# A nanobody against a Cryptococcus Roadblock/LAMTOR2 protein

A histidine sits on a loop near the N-terminus of the target, a Roadblock/LAMTOR2 domain-containing protein from Cryptococcus. Its ring can both pack against other side chains and form hydrogen bonds. The binder is a nanobody of 125 residues, numbered sequentially rather than by an antibody scheme. All structures and binding effects described here are computed predictions, with no laboratory measurement behind them.

Target sequence: MEQLASHPNVIGTIILSRTDNAIIKTTGNVFDGEGGKRYAAAVENIVKSVADALAACTDGEKDELRFMRIRTMKHELIITPDEKYILVVLQDPGQ

Starting nanobody: QVQLQESGGGLVQAGGSLRLSCAASGGSFRLYVLGWFRQAPGKEREFVAASSGVLGSTYYADSVRGRFTISRDNAKNTVYLEMNSLKPEDTAVYYCAALWPSVSGGRLVFGDAFWGQGTQVTVSS

Predicted starting complex, target first:
């Protein structure tokens, strides 16, 4: 049972498993085949790098990266990690 | 995996109000689109309302817009449906759903879902 909803132009989604580093699901043509794999790899790098950089700023304080919104000239990438998954949404930048 | 438990259904007179609750367990609550669907006897299950924490948005079926309000409390892993100005045609089993956001045909859709058991709402005239 699918329901269409009005929202900024969402181009695609990815659900990544953190426990086995696998792509669970992709939707949207941008993520077909190699596109999905490239974005998944890029997102894993981004999440790790940001988490590592921020951990260096807090000198051992326990914290958890929970949300990132990255806007480029052409896209907006929304990355929402938790313990089990990373949810990735690619959309128009919403000027 | 996420598990959902609805509560708050019952019998109410037309024009009345009810508040449904849906408690989630199993993790990843804030990643899901949380929604309410309903199914009247002899009809297909239909969309009522949804809340995306990730996208920061809410969605309503035309038949309930202005009368129903969806809200979520991420700290309690709970989504609510406040139903006001109830009509006999709102009579249905109401289901809570947790859905991954998806895209089809260039539009946001609600794809695969995890479902609760349902709670009956009956609106008498």
């Amino acid at each position: 049972m699918e329901q269409l909803a009005s929202h900024p132009n969402v181009i695609g989604t990815i659900i990544l498993s953190r426990t086995d580093n696998a792509i669970i699901k992709t939707t949207g043509n941008v993520f077909d085949g190699e596109g999905g794999k490239r974005y998944a790899a890029a997102v894993e790098n981004i999440v790790k790098s940001v988490a590592d950089a921020l951990a260096a700023c807090t000198d051992g304080e326990k914290d958890e990266l929970r949300f990132m919104r990255i806007r480029t000239m052409k896209h907006e990438l929304i990355i929402t990690p938790d313990e089990k998954y990373i949810l990735v949404v690619l959309q128009d930048p919403g000027q | 995996q996420v598990q959902l438990q609805e509560s708050g259904g019952g019998l109410v007179q037309a024009g009345g109000s009810l508040r449904l609750s849906c408690a989630a367990s199993g993790g990843s609550f804030r990643l899901y689109v949380l929604g309410w669907f309903r199914q009247a006897p002899g009809k297909e299950r239909e969309f009522v309302a949804a809340s995306s924490g990730v996208l920061g948005s809410t969605y309503y079926a035309d038949s309930v817009r202005g009368r129903f309000t969806i809200s979520r409390d991420n700290a309690k892993n709970t989504v609510y449906l406040e139903m006001n100005s109830l009509k006999p045609e709102d009579t249905a089993v109401y289901y809570c759903a947790a859905l991954w956001p998806s895209v089809s045909g260039g539009r946001l859709v609600f794809g695969d879902a995890f479902w609760g058991q349902g709670t009956q709402v009956t609106v008498s005239s």

The histidine is target His7, initially met by nanobody Leu55, Tyr59 and Leu108. Nanobody Leu31, Val54 and Trp100 cover a patch that includes target Thr80, Tyr85 and Leu87. Each design makes substitutions in the running best, which is the starting nanobody at first.

## CDR2 and CDR3 around the histidine

What happens with L55Y + G106P + L108K? The design scores far below the running best and yields no reliable model of the complex. Beforehand, nanobody Leu55 packs against target His7 and Val89, Leu108 against His7, and Gly106 only grazes Asn9 and Val10. A larger ring, a stiffer backbone and a new charge arrive together, so none can be singled out.

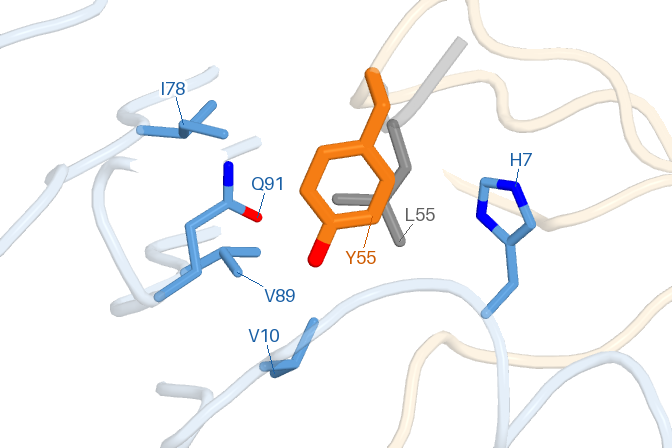
L55Y near target His7, Val10 and Val89, with the old side chain gray, the new one orange and target residues blue. The close-ups each come from a single predicted structure, whose polar contacts are dashed; the description keeps to bonds found in a majority of the models.

How does G53S + S57R + F110L fare? It scores above the starting nanobody and becomes the running best. In CDR2, Arg57 packs against target His7, which the short serine hardly reached, while position 53 makes no steady contact either way. In CDR3, Leu110 rests on target Glu2, where phenylalanine rested on Ala5. Either new contact may help, even though nanobody Leu108 leaves His7 and Asp112 loses its salt bridge to target Lys25.

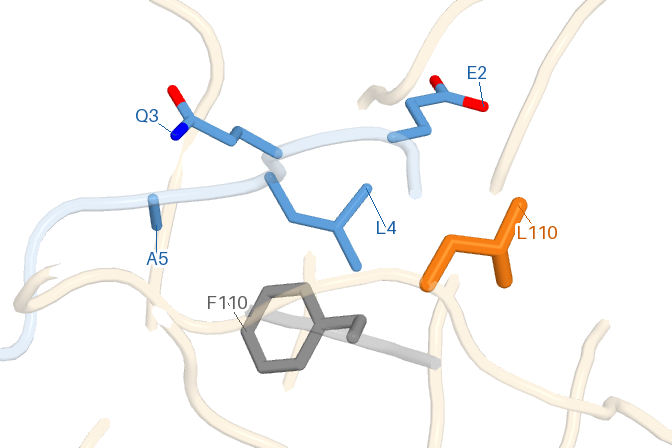
F110L beside target Glu2, Gln3, Leu4 and Ala5.

## CDR1 and the target's N-terminal strand

Where does R30M + L31R + Y59Q land? Far below the running best, with no dependable binding pose. In CDR1, Arg30 had hydrogen-bonded to the backbone of target Arg66 and Pro81, which methionine's side chain cannot do. Leu31 had packed against target Thr80, Asp82 and Leu87, and CDR2's Tyr59 against His7. Any of these substitutions could be responsible.

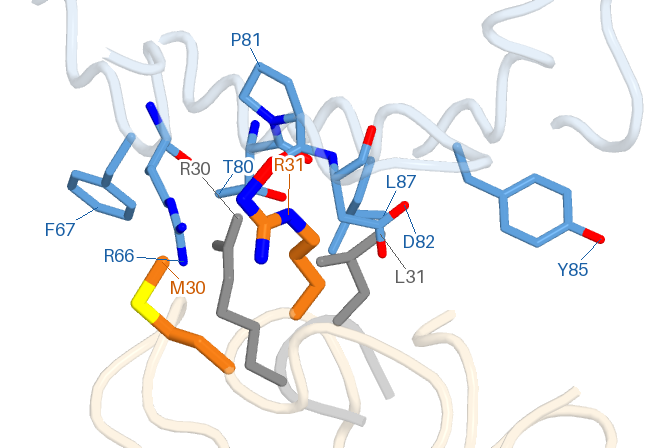
L31R and R30M near target Arg66, Thr80, Pro81, Asp82, Tyr85 and Leu87.

What comes of L99F + R107Y in CDR3? The pair scores above the running best and is carried forward. Phe99 reaches target Leu4, whereas the leucine had no steady partner. Tyr107 gives up arginine's hydrogen bond to target Gln3 but extends its packing from Gln3 and Ala5 to Ser6. Nanobody Val109 also gains target Glu2, while Gly26 loses a backbone hydrogen bond to Lys84. Fuller coverage of the N-terminal strand is a plausible reason for the gain.

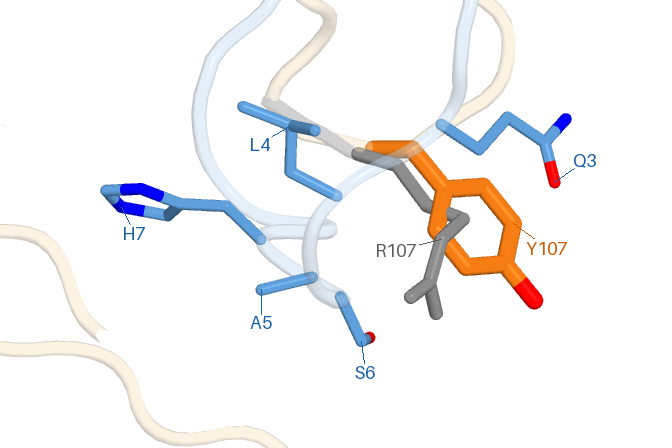
R107Y along target Gln3, Leu4, Ala5, Ser6 and His7.

And Y107L alone? This scores below the running best. Nanobody Leu107 keeps target Gln3 but lets go of Ala5 and Ser6. Tyrosine's long, flat side chain appears to cover this stretch better than a compact, branched one.

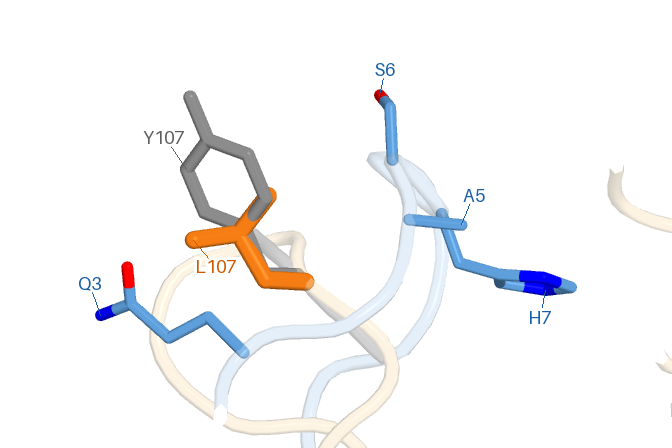
Y107L beside target Gln3, Ala5, Ser6 and His7.

What does R57M + Y59H + P101S do? The design scores far below the running best, and its placement on the target is uncertain. Before the change, nanobody Arg57 and Tyr59 both pack against and hydrogen-bond to target His7, and Arg57 also bonds to the Ser6 backbone. CDR3's Pro101 lies on target Leu87, with a backbone hydrogen bond to Thr13. Disturbing the histidine's partners may be costly, but so may loosening CDR3.

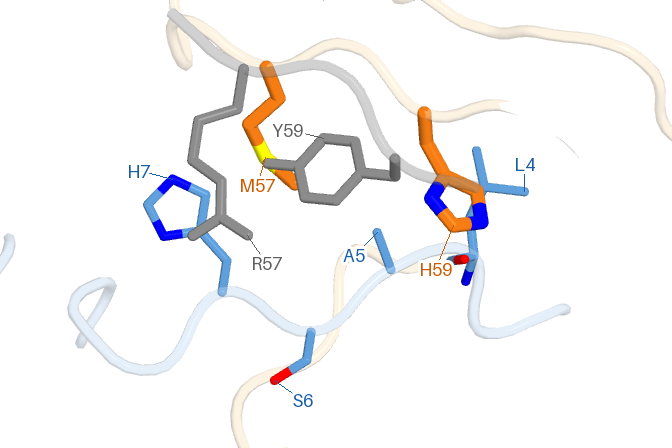
R57M and Y59H near target Leu4, Ala5, Ser6 and His7.

## The strands from Ile15 to Leu87

How much does the added methyl group of S102T matter? The design scores above the running best and takes its place. Serine at this CDR3 position touched only target Thr27, while threonine also reaches Ile15 and Lys25, suggesting that the methyl fills spare room. Nearby, nanobody Trp100 gains target Leu87, Val103 gains His7 and Ser104 gains Thr27. These gains seem to outweigh the loss of Pro101's hydrogen bond to target Thr13 and Val103's contact with Gly12.

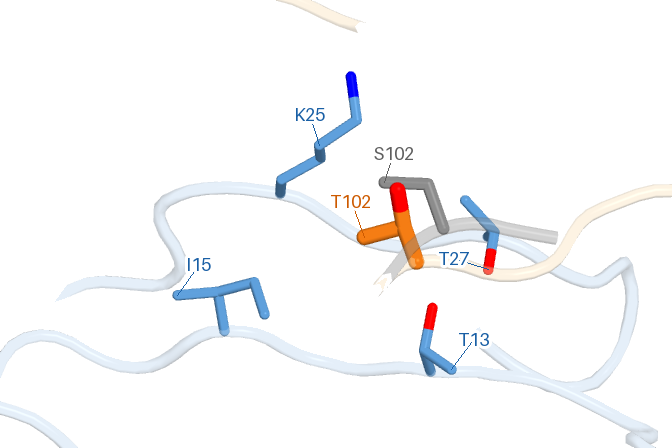
S102T among target Thr13, Ile15, Lys25 and Thr27.

What about L31R by itself? It scores far below the running best. The CDR1 arginine forms a salt bridge with target Asp82 and keeps Tyr85, but gives up leucine's packing on Thr80 and Leu87. Nanobody Ser28 also loses target Asp82 and Tyr85, and Arg30 loses its bond to the Arg66 backbone. A salt bridge is apparently poor compensation for nonpolar packing and the hydrogen bonds around it.

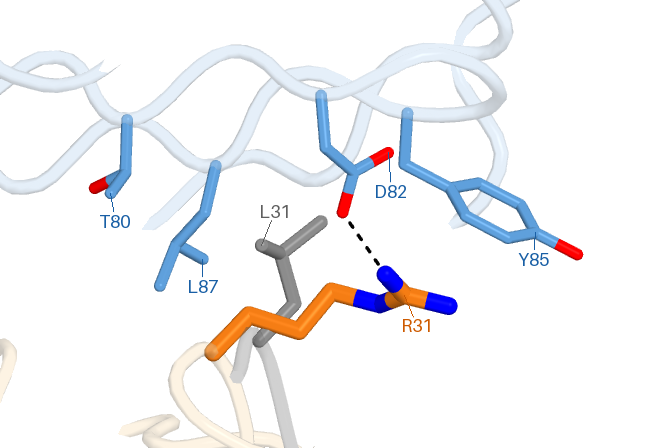
L31R beside target Thr80, Asp82, Tyr85 and Leu87.

How does G26R + S28P, also in CDR1, compare? Its score lies far below the running best. Neither glycine nor arginine at position 26 holds a steady contact. Pro28 still packs against target Tyr85 but lacks the hydroxyl that bonded to Asp82. Farther away, nanobody Arg57 loses its hydrogen bond to target His7, and Thr102 leaves Ile15. Both substitutions restrict the backbone, so altered loop shape may contribute alongside the missing bonds.

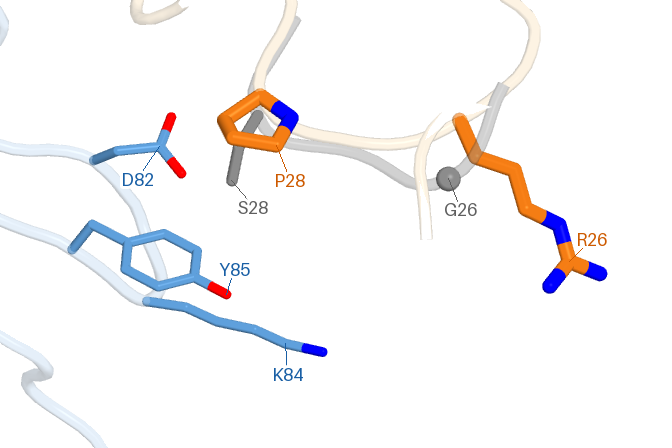
S28P and G26R near target Asp82, Lys84 and Tyr85.

What follows from S104G in CDR3? The design scores below the running best. Serine packed against target Thr27, whereas glycine only brushes Thr27 and Gln3, and nanobody Val109 loses target Glu2. Even a small side chain seems useful here, perhaps as much for steadying the loop as for its contact.

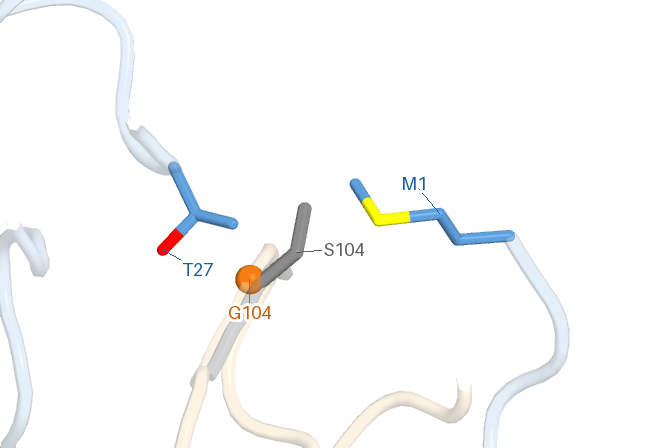
S104G with target Met1 and Thr27.

Where does R30Y + T102V rank? It scores far below the running best. Nanobody Tyr30 packs against target Thr80 but loses the backbone hydrogen bonds to Arg66 and Pro81. Those bonds may be worth more than relief from having two arginines close together. Val102, although shaped like threonine, loses target Ile15, and neighboring Val103 loses its backbone bond to Thr27. The cost could come from either site.

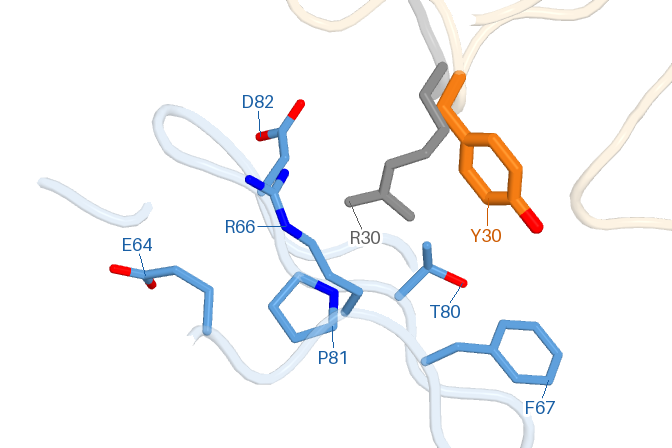
R30Y near target Arg66, Thr80, Pro81 and Asp82.

## CDR3 and its neighbors from Met1 to Tyr85

What is the effect of R57I + V109G? The pair scores far below the running best. Nanobody Ile57 still packs against target His7 but cannot hydrogen-bond to it, and Leu55 and Tyr59 lose the histidine too. Gly109 only skims the strand where valine covered target Met1, Glu2 and Gln3. Backbone hydrogen bonds to target Lys84 and Thr13 return, but apparently cannot offset these losses.

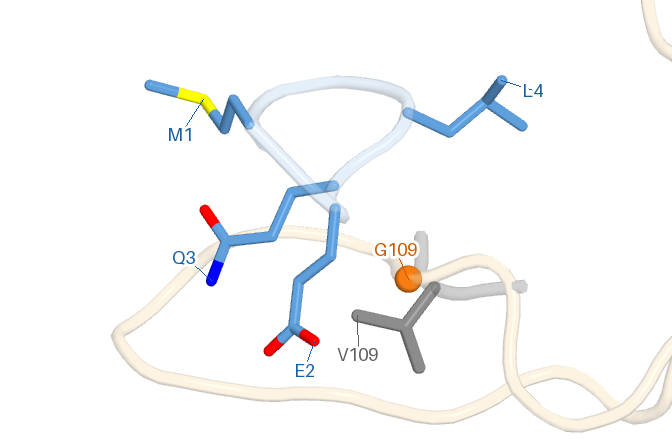
V109G beside target Met1, Glu2, Gln3 and Leu4.

How about V109I? It scores about level with the running best, which keeps its valine. Nanobody Ile109 retains target Met1 and Gln3 while dropping Glu2. This CDR3 position seems to accept either branched, nonpolar side chain, with no benefit from the extra carbon.

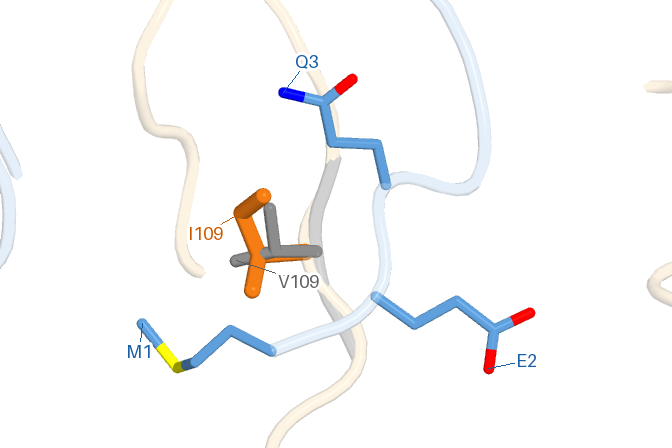
V109I beside target Met1, Glu2 and Gln3.

What results from W100I + T102Y + G106N, all in CDR3? The design scores far below the running best, and no trustworthy pose emerges. Nanobody Trp100 had spanned target Ile15, Tyr85 and Leu87, a reach that isoleucine is unlikely to match. Tyrosine may crowd the space that Thr102 filled, and asparagine may disturb Gly106's backbone hydrogen bond with target His7. These possibilities cannot be separated here.

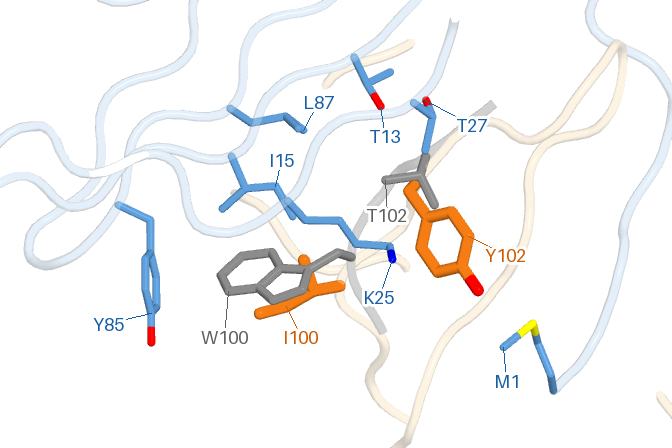
T102Y and W100I near target Ile15, Lys25, Thr27, Tyr85 and Leu87.

How does the nanobody respond to Y59H + L110Y? It scores far below the running best and shifts on the target. Nanobody His59 scarcely meets target His7, where tyrosine packed and hydrogen-bonded. Tyr110 has no steady contact, losing leucine's packing on target Glu2 and Leu4 and its backbone bond with Glu2. Framework residues Phe37 and Phe47 also leave target Leu4. Despite new hydrogen bonds elsewhere, the hold on the N-terminal strand appears to unravel.

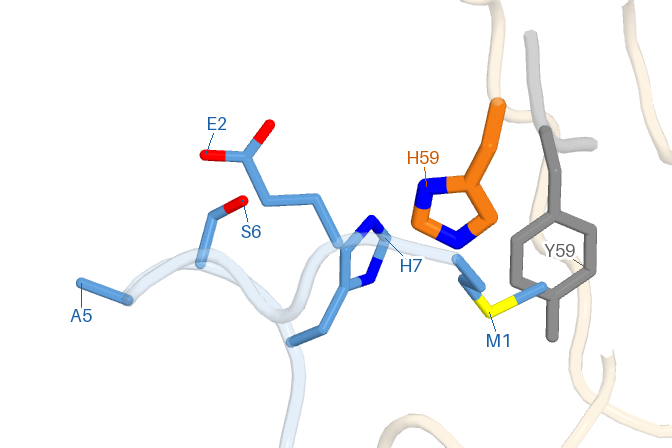
Y59H near target Glu2, Ala5, Ser6 and His7.

What happens with L31I + Y59W + L110A? This combination scores far below the running best. Nanobody Ile31 keeps all of leucine's partners. Trp59 packs against target Ala5 and His7 without the hydrogen bond, while Ala110 keeps its backbone bond with Glu2 but no longer packs against it. Nanobody Trp100 trades target Leu87 for Ile24, and Thr102 loses Ile15. Much of the interface survives, so the contacts only partly explain such a large drop.

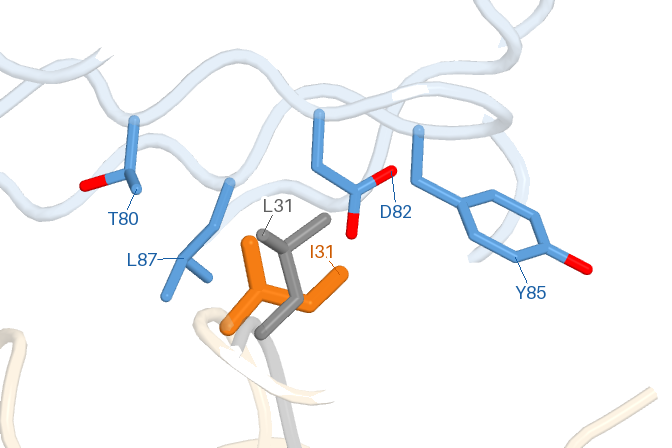
L31I among target Thr80, Asp82, Tyr85 and Leu87.

## CDR2 beside Ala5 and His7

What does swapping one isomer for another, L55I, achieve? It scores below the running best. Nanobody Ile55 keeps target His7 and Val89 and adds Val10. Elsewhere, however, Leu31 loses target Tyr85, Trp100 loses Leu87 and Thr102 loses Ile15, although Pro101's bond to Thr13 returns. Branching closer to the backbone may nudge the other loops away from their preferred packing.

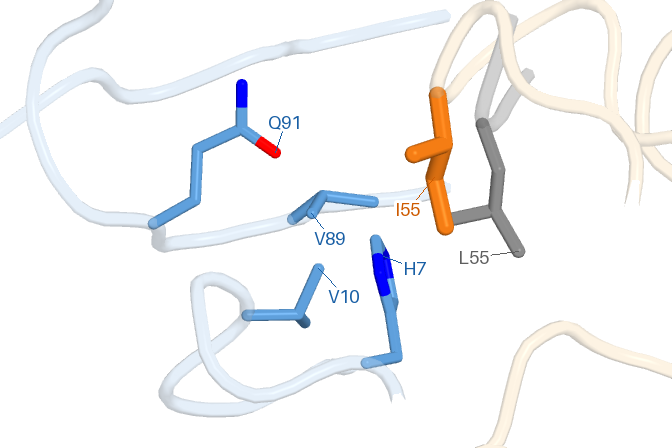
L55I near target His7, Val10 and Val89.

How does Y59T fare on its own? It scores far below the running best. Nanobody Thr59 keeps a hydroxyl, but loses target His7 and only grazes Ala5. Thr102 also leaves target Ile15 and Lys25, while Asp112 regains its salt bridge with Lys25. A hydroxyl at position 59 seems to need tyrosine's ring to carry it out to the histidine.

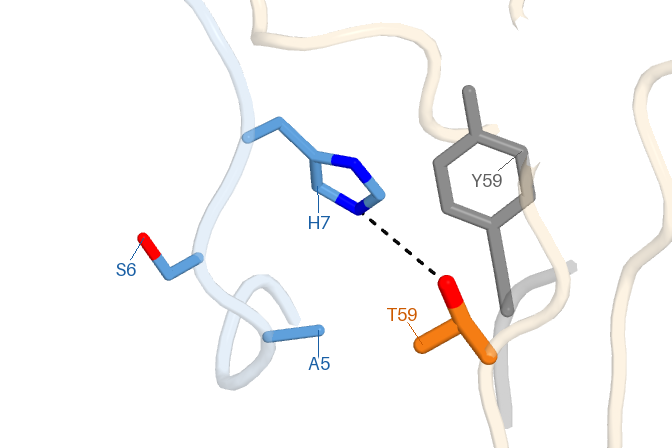
Y59T beside target Ala5, Ser6 and His7.

And what of Y59F + L108E? The score falls far below the running best, and the pose moves. Nanobody Phe59, a ring without the hydroxyl, leaves target Ala5 and His7 and only brushes Gln3. Glu108 has no steady contact, whereas leucine packed against target Leu4 and made backbone hydrogen bonds with Leu4 and Ala5. A charge beside that nonpolar residue could be as disruptive as the missing hydroxyl.

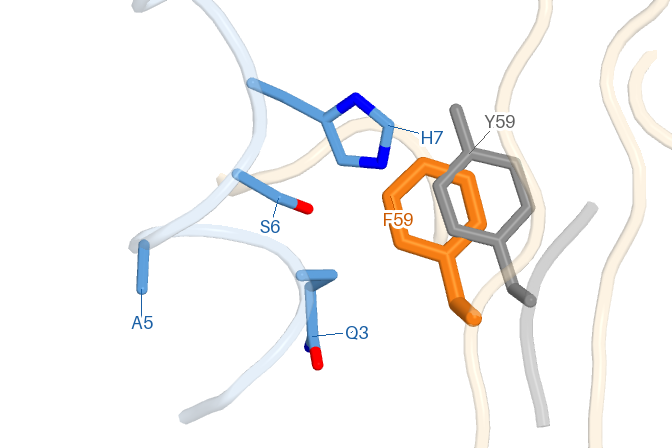
Y59F near target Gln3, Ala5, Ser6 and His7.

## What this target wants from a binder

The best design overall carries G53S + S57R + L99F + S102T + R107Y + F110L. It scores far above the starting nanobody, and its interface is predicted with confidence.

Best nanobody: QVQLQESGGGLVQAGGSLRLSCAASGGSFRLYVLGWFRQAPGKEREFVAASSSVLGRTYYADSVRGRFTISRDNAKNTVYLEMNSLKPEDTAVYYCAAFWPTVSGGYLVLGDAFWGQGTQVTVSS

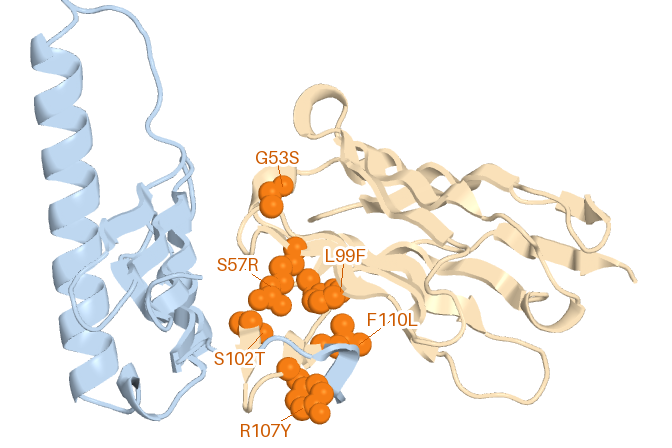
The whole final complex, with the target pale blue, the nanobody pale orange and side chains that differ from the start as orange spheres.

The predictions favor close coverage of the target's N-terminal strand. Nanobody Gly106, Leu108 and Leu110 make backbone hydrogen bonds along it, while Phe37, Phe47 and Phe99 pack around target Leu4. Tyrosine is preferred to leucine at nanobody position 107, and either valine or isoleucine suits 109.

At target His7, the predictions favor partners that both pack and hydrogen-bond, namely nanobody Arg57 and Tyr59, with Leu55 alongside. Every design replacing Tyr59 scores far lower, though only threonine is tested alone.

On the neighboring strands, the favored arrangement has nonpolar Leu31 and broad Trp100 over target Tyr85 and Leu87, with small Thr102 and Ser104 at target Thr27. Nanobody Ser28 and Arg30 supply hydrogen bonds at the edge.

The predictions argue against arginine at nanobody position 31, isoleucine at 55, threonine at 59 and glycine at 104. More broadly, they discourage gaining a salt bridge or an extra contact at the expense of the packing around it.